User: The target is PhnB, a putative glyoxalase superfamily protein from Alphaproteobacteria, and the binder is a nanobody.

Target sequence: MGTEIIPYLFYRDVPAALDWLRRVFGFQEESRHPTSGGGMHASMLLDGQRIMMGQGSDAWRMVAPSDETKATAGIFVYVPDVRAHHARAEAAGAEISQPLADHGYGLTYTVWDLDQHPWYFTQASD

Starting nanobody: QVQLVETGGGLVQAGGSLRLSCAASGRTLSQYYVAWFRQAPGTEREFVALINYAGDPKYADSVKGRFVISRDNDKNMAYLQMNSLKSEDTAIYYCGAQRGVSSNEYGRADKYSYWGQGTQVTVSS

The two are predicted to dock like this:
């Protein structure tokens, strides 16, 4: 098996995050597995690209972003049609942090997810 | 950060009704779970009701069928309609908010990061 890098994100309510990511960003659920502590581990696909998520733990310093902690990483996503993706997220009421604009590397918008992870969605310039 | 303000408390006779409001500012509530907790003197905050970001409610057994939680994201408000009030409903009612709370943790006040100052509800017999 080859090397694969998969983002693992922490959410406060993983079942709700799965629904939100499907509805707002168009991810499709791949799997979900309850953990012994009452939390959830899950994975989702967008155009065959995988992310994973879990509830995290304060004890292990694995938490969702907050106003106090901020976010220390973002997810940058190339999509084939960013105007359509932006329209979907906007219609779903997502918190757009930077409007759709051309930044030289492609047409991009930025958006907060349910737990304030920052996402960048870009349609690359040809 | 979100700031919360409760209104609508007061004195009411047993069997009566009140509607509490939770007004938010600073951020929109649209991605927040909103909960109502209550606290009588000498007790810890007790879970009353929660509404998730999608509008799905949960209730403590002691209020189920009598209280209705709702939200209006356009007005940045959440509400608690309290019907058939009993003397044991007397408490300070607090709205709390968090972007998500796992279903097995709804009743834990320490899972909510933002709180209002509370509104007193007093039910006389």
């Amino acid at each position: 098996m080859g090397t694969e890098i998969i983002p693992y994100l922490f959410y406060r309510d993983v079942p709700a995050a799965l629904d939100w990511l499907r509805r707002v960003f168009g991810f499709q659920e791949e799997s979900r597995h309850p953990t012994s502590g009452g939390g959830m581990h899950a994975s989702m696909l967008l155009d065959g690209q995988r992310i994973m998520m879990g509830q995290g733990s304060d004890a292990w310093r694995m938490v969702a972003p907050s106003d106090e902690t901020k976010a220390t990483a973002g997810i940058f996503v190339y999509v084939p049609d960013v105007r359509a993706h932006h329209a979907r997220a906007e219609a779903a009421g997502a918190e757009i942090s930077q409007p759709l604009a051309d930044h030289g590397y492609g047409l991009t918008y930025t958006v907060w997810d349910l737990d304030q992870h920052p996402w960048y969605f870009t349609q690359a310039s040809d | 950060q979100v700031q919360l303000v409760e209104t609508g408390g007061g004195l009411v006779q047993a069997g009566g009704s009140l509607r509490l409001s939770c007004a938010a500012s600073g951020r929109t509530l649209s991605q927040y779970y909103v909960a109502w907790f209550r606290q009588a003197p000498g007790t810890e905050r007790e879970f009353v009701a929660l509404i998730n970001y999608a509008g799905d409610p949960k209730y403590a057994d002691s209020v189920k069928g009598r209280f209705v939680i709702s939200r209006d994201n356009d007005k940045n408000m959440a509400y608690l309609q309290m019907n058939s009030l009993k003397s044991e409903d007397t408490a300070i009612y607090y709205c709390g908010a968090q972007r998500g709370v796992s279903s097995n943790e709804y009743g834990r006040a320490d899972k909510y990061s933002y709180w209002g100052q509370g509104t007193q509800v007093t039910v006389s017999s």

What is the site like?

Reply: It is largely polar and rich in acids. Numbering each chain sequentially, binder R27 forms salt bridges with target D67 and E95, and binder R99 with E95. Binder Q1 and Y114 hydrogen-bond to target D67, Y33 to target D13, and Q98 to target R12. Binder Y53 rests against target W20 and L114 and hydrogen-bonds to D19 and the A16 backbone. All structures and binding changes here are computed predictions, not measurements.

User: If I introduce Q31F/S102A into the binder, does binding go down?

Reply: No, it is predicted to go up. In CDR1, Q31 only brushes the target, whereas F31 lays its ring against target E95. In CDR3, S102 makes glancing contact, while A102 forms a backbone-to-backbone hydrogen bond with target R12. Binder N104 also gains a bond to the target's G38 backbone. Either swap could be responsible, and both enter the working design.

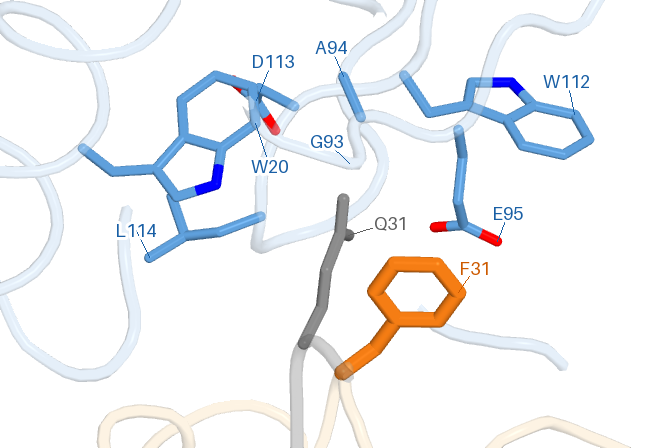
Q31F near target G93, E95 and L114, with the old side chain gray, the new one orange and target residues blue. Only one of the repeated predictions is pictured each time, with dashes for its possible hydrogen bonds; the text follows the consensus of the predictions, so the two can differ.

User: Should R27I/G100Y bind worse than the working design?

Reply: Yes, far worse in the prediction, with no reliable pose. Isoleucine cannot replace R27's salt bridge to target D67, and tyrosine may be too bulky where G100 skims target R12, D13 and D115. Neither swap is kept.

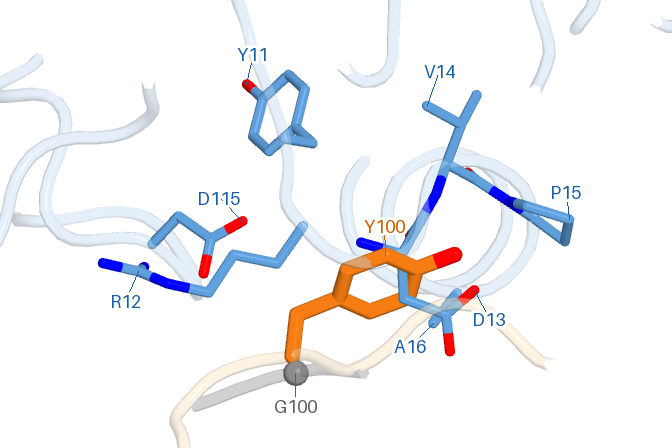
G100Y overlaid on the earlier pose, beside target R12, D13 and D115.

User: Summarise what S30R/N104Y does to binding.

Reply: It enhances predicted binding. S30 has no lasting contact, but the longer R30 hydrogen-bonds to the backbone of target G93. Y104 trades asparagine's bond to target G38 for packing against G38, G39 and Q55, plausibly because glycines leave backbone exposed for a flat ring. Binder E105 loses its hydrogen bond to target Q55. This mutant becomes the working design.

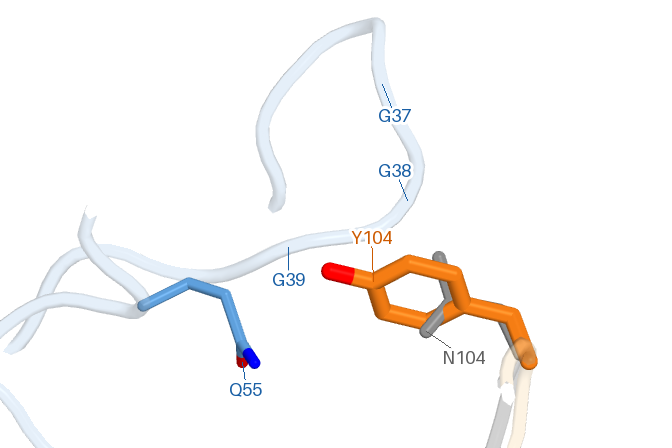
N104Y beside target G37, G38, G39 and Q55.

User: Is binding worse or better with E105Q/A109P?

Reply: Better, as modelled, though the contacts don't explain why. E105 grazes target Q55, Q105 grazes target R12 and Q55, and neither residue at binder position 109 makes steady contact. Proline might stiffen CDR3, but that is conjecture. Both swaps carry forward.

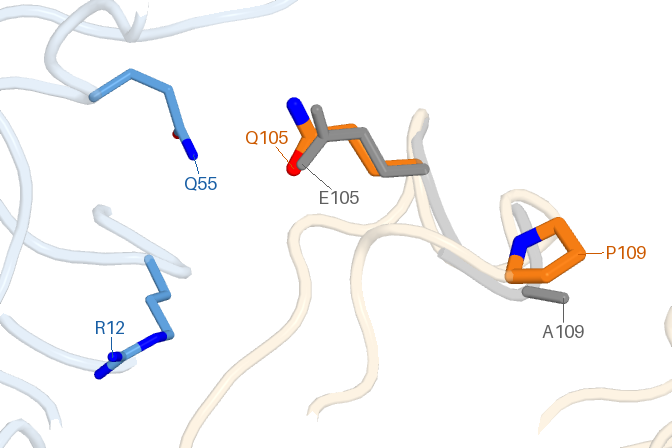
E105Q/A109P with target R12 and Q55.

User: Does Y33N/Y104R represent an improvement?

Reply: No, a large predicted regression, and the mutant cannot be placed with confidence. In the working design, Y33 packs against and hydrogen-bonds to target D13, while Y104 covers target G38 and G39. Removing both rings probably costs their broad contact surfaces, and the tyrosines stay.

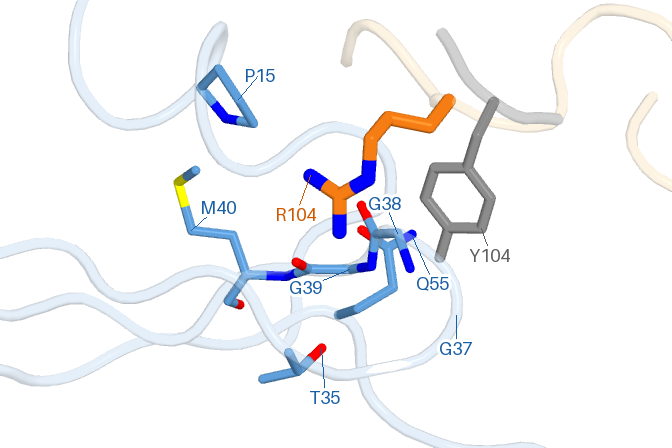
Y104R overlaid on the earlier pose, near target G38, G39 and Q55.

User: Is binding diminished in R27N/F31E?

Reply: Yes, predicted binding is greatly diminished, with no dependable pose. Asparagine lacks the charge that pairs R27 with target D67, and glutamate replaces the F31 ring with an acid that target E95 would probably repel. The mutant is set aside.

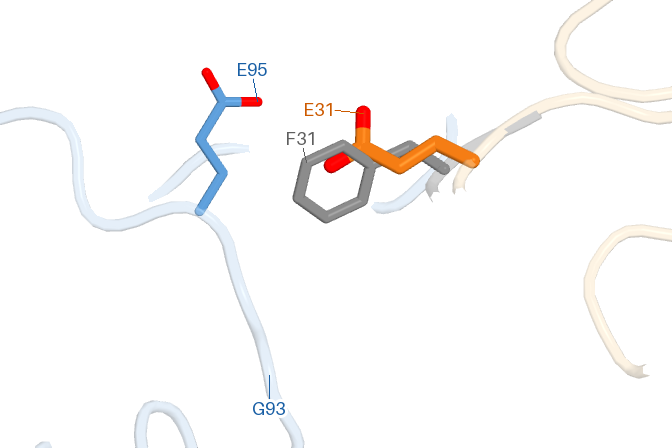
F31E beside target G93 and E95.

User: If I introduce R30N/Y114H, does binding go down?

Reply: Yes, it is predicted to drop sharply. R30's hydrogen bond to the target's G93 backbone and Y114's to target D67 both disappear, and the shorter replacements find no steady partner, perhaps for lack of reach. Binder F31 gains packing against target A94, which does not compensate. The working design stands.

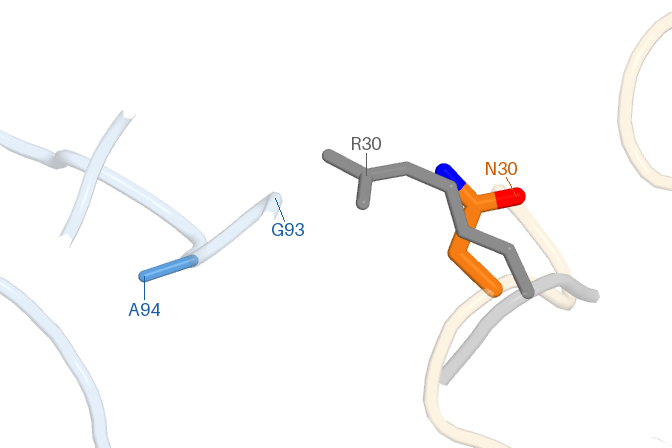
R30N beside target G93 and A94.

User: Should Y53T/G100P bind worse than the working design?

Reply: Yes, it is expected to bind far worse, and its placement is uncertain. Threonine removes the CDR2 ring lying against target W20 and L114. Proline restricts the backbone where G100 passes target R12, D13 and D115, and could distort CDR3. This mutant alone cannot separate the two effects, and it is dropped.

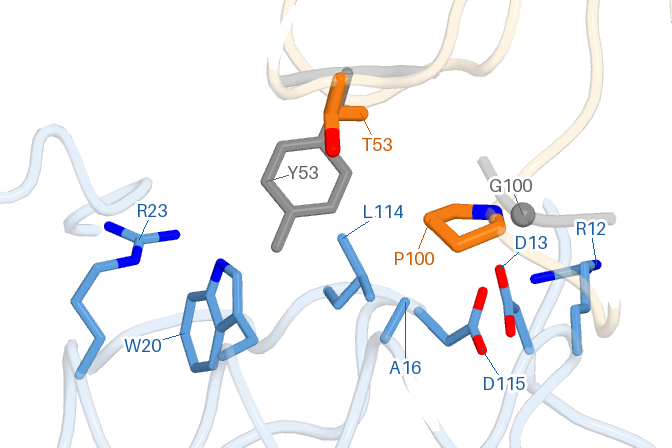
Y53T/G100P overlaid on the earlier pose, with target R12, D13, W20, L114 and D115.

User: Summarise the binding consequence of R99M/Y114D.

Reply: Greatly reduced binding is predicted, without a trustworthy pose. R99 pairs with target E95, hydrogen-bonds to the target's L114 backbone and lies against its D115 and Q116. Methionine offers length but no charge or donor group. Aspartate replaces Y114's hydrogen bond with a likely repulsion from target D67. Neither swap is retained.

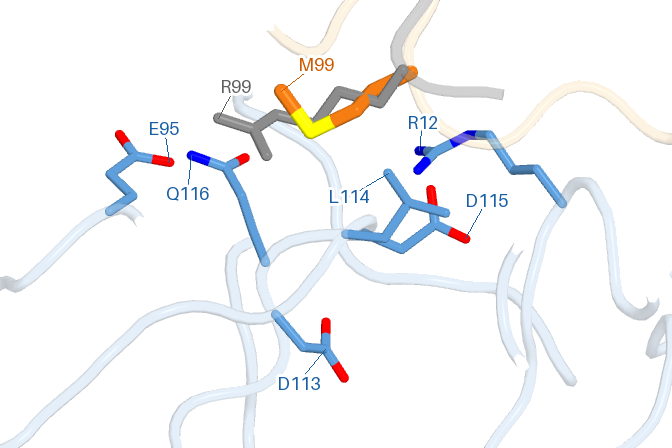
R99M overlaid on the earlier pose, among target E95, L114, D115 and Q116.

User: Is binding worse or better with Y53T/K58Y?

Reply: Better, by prediction. T53 gives up tyrosine's packing against target W20 and L114, and binder position 58 has no steady contact as lysine or tyrosine, so the contacts leave the gain unexplained. The Y53 ring appears dispensable, which points to proline as the problem in Y53T/G100P, unless K58Y compensates here. Both swaps join the working design.

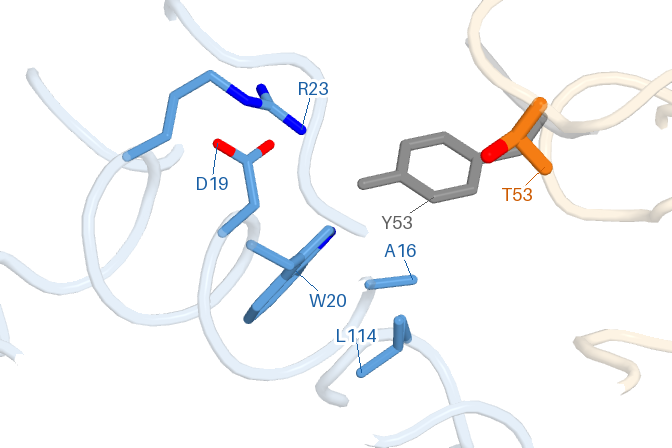
Y53T near target A16, D19, W20, R23 and L114.

User: Does F31Q/A102S improve binding?

Reply: No, it is a large computed regression, with no reliable pose. Restoring these starting residues removes the ring against target E95 and alters the residue whose backbone bonds to target R12. The F31 and A102 pair seems to matter in this background too, and it stays.

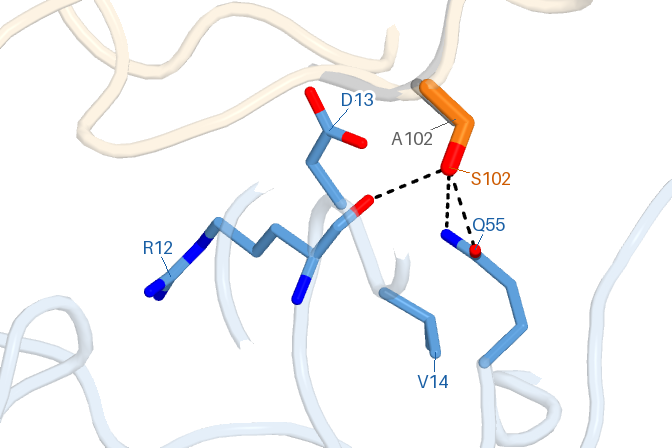
A102S beside target R12, D13, V14 and Q55.

User: Is binding diminished in Q98K/Y114N?

Reply: Yes, severely in the prediction, which yields no convincing complex. Q98 hydrogen-bonds to and packs against target R12, so lysine would bring two positive charges together. Asparagine is probably too short to reproduce Y114's bond to target D67. The working design is unchanged.

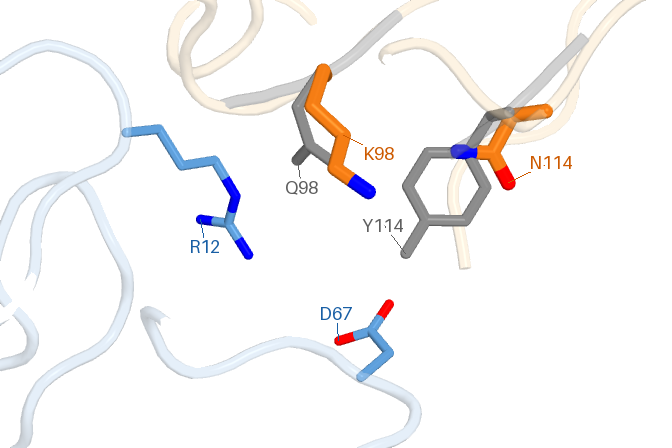
Q98K/Y114N with target R12 and D67.

User: If I introduce A102Y/Y104N, does binding go down?

Reply: Yes, predicted binding falls steeply, and the pose is unresolved. A102 sits close enough to bond backbone to backbone with target R12, so a tyrosine may not fit. Asparagine also removes the ring covering target G38 and G39. Both swaps are discarded.

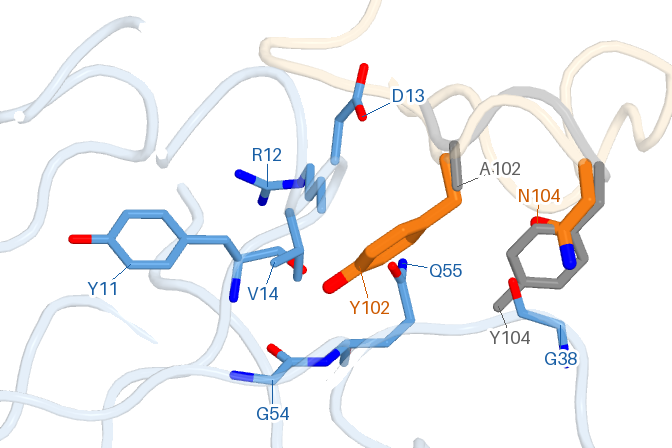
A102Y/Y104N overlaid on the earlier pose, near target R12, D13, G38 and Q55.

User: Should Y104S/Y114W bind worse than the working design?

Reply: Yes, far worse, as modelled. S104 only grazes target G38, where tyrosine covers both G38 and G39. W114 rests against target D67 but loses tyrosine's hydrogen bond, so aromatic bulk may be no substitute for the hydroxyl. Either loss could dominate, and both tyrosines stay.

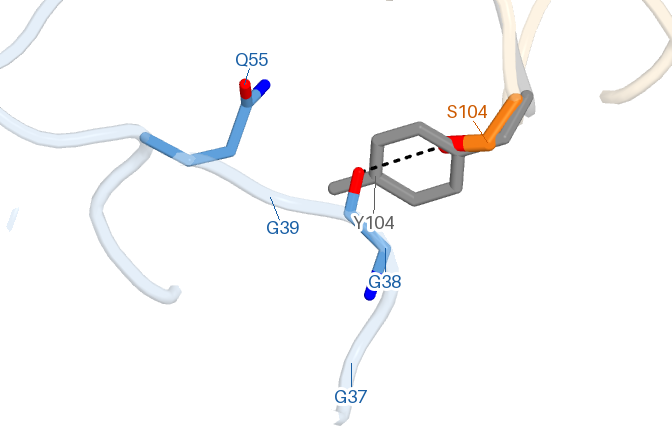
Y104S beside target G37, G38, G39 and Q55.

User: Summarise the effect of F31R/A102L on binding.

Reply: Predicted binding is much reduced, with no dependable placement. Arginine could in principle pair with target E95, where F31 packs, but no benefit shows in this pairing. Branched leucine may crowd the close approach of A102 to the target's R12 backbone. The mutant is not kept.

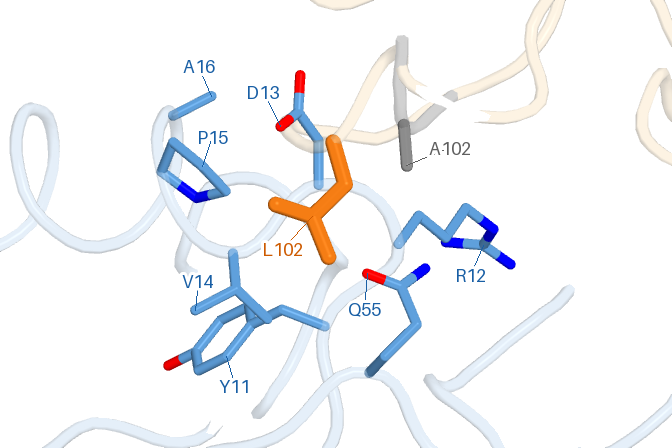
A102L overlaid on the earlier pose, near target R12, D13, V14 and Q55.

User: Is binding worse or better with A102S/Y104N?

Reply: Worse, according to the prediction. S102 keeps the backbone bond to target R12 and adds a hydrogen bond to target Q55, as does binder Q105. N104 bonds to the target's G38 backbone in place of tyrosine's packing over G38 and G39. The added bonds may be worth less than the ring, since exposed polar groups already bond well to water. The working design stands.

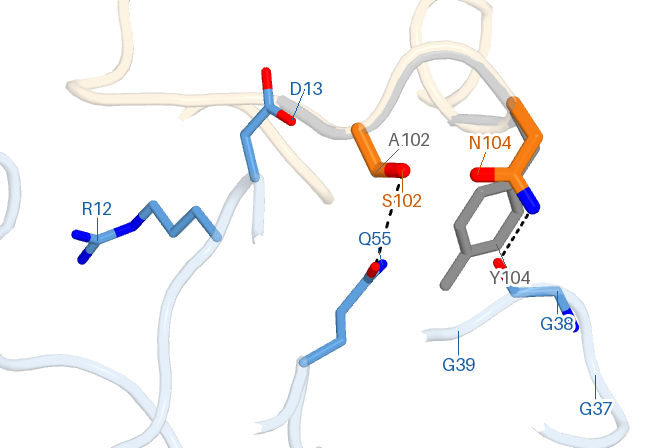
A102S/Y104N with target R12, G38, G39 and Q55.

User: Does F31S/Y33W represent an improvement?

Reply: No, a large predicted regression, with no clear pose. Serine offers little of the surface F31 sets against target E95. Tryptophan lacks the hydroxyl of Y33, which hydrogen-bonds to target D13, and may be too large there. Neither swap carries forward.

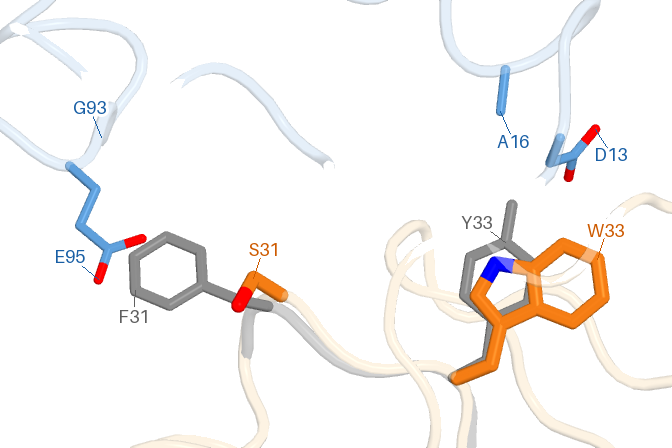
F31S/Y33W overlaid on the earlier pose, with target D13, A16, G93 and E95.

User: Is binding diminished in G100Y/Y104N?

Reply: Yes, computed binding is greatly diminished, and the mutant has no reliable placement. G100 skims target R12 and D115, probably leaving little room for tyrosine, while asparagine again removes the ring over target G38 and G39. The mutant is set aside.

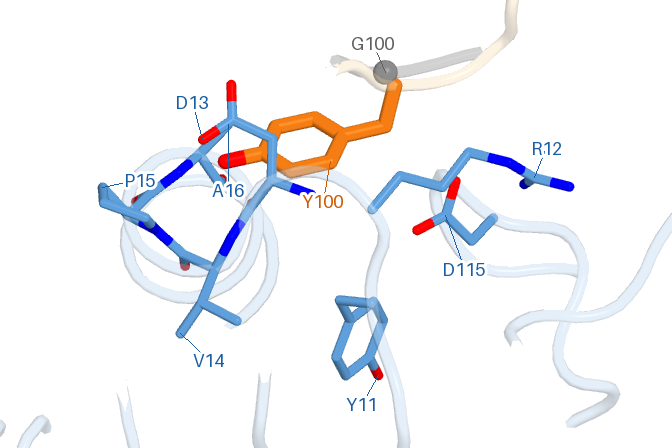
G100Y overlaid on the earlier pose, near target R12, D13 and D115.

User: Which design comes out best overall?

Reply: The working design carrying S30R/Q31F/Y53T/K58Y/S102A/N104Y/E105Q/A109P. It is predicted to bind far better than the start, with moderate confidence in its modelled interface.

Final sequence: QVQLVETGGGLVQAGGSLRLSCAASGRTLRFYYVAWFRQAPGTEREFVALINTAGDPYYADSVKGRFVISRDNDKNMAYLQMNSLKSEDTAIYYCGAQRGVASYQYGRPDKYSYWGQGTQVTVSS

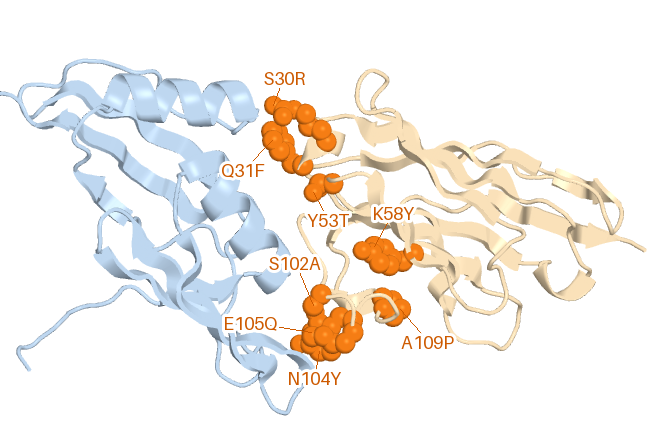
The whole final complex, with the target pale blue, the binder pale orange and side chains that differ from the start as orange spheres.

User: What does this target want from a binder?

Reply: The predictions favor arginines at its acidic patch: binder R27 against target D67, R99 against target E95, and R30 reaching the target's G93 backbone. Binder K111 also pairs with target D58, and the Q1 backbone bonds to target D67, though no swap tests either. Neutral hydrogen bonds come from binder Y33 to target D13, Q98 to target R12, and Y114 to target D67.

They also favor rings at binder 31 and 104, lying against target E95 and the G38 and G39 pair respectively, and small residues at binder 100 and 102, where CDR3 runs close to target R12. Binder T53, Y58, Q105 and P109 accompany gains without a clear contact role.

Because the swaps come in pairs, each single-position preference is an inference. With that limit, the predictions favor avoiding bulk at binder 100 and 102, proline at 100, like charges facing target D67, E95 or R12, and shorter replacements for the interface arginines or the rings at binder 31, 33, 104 and 114.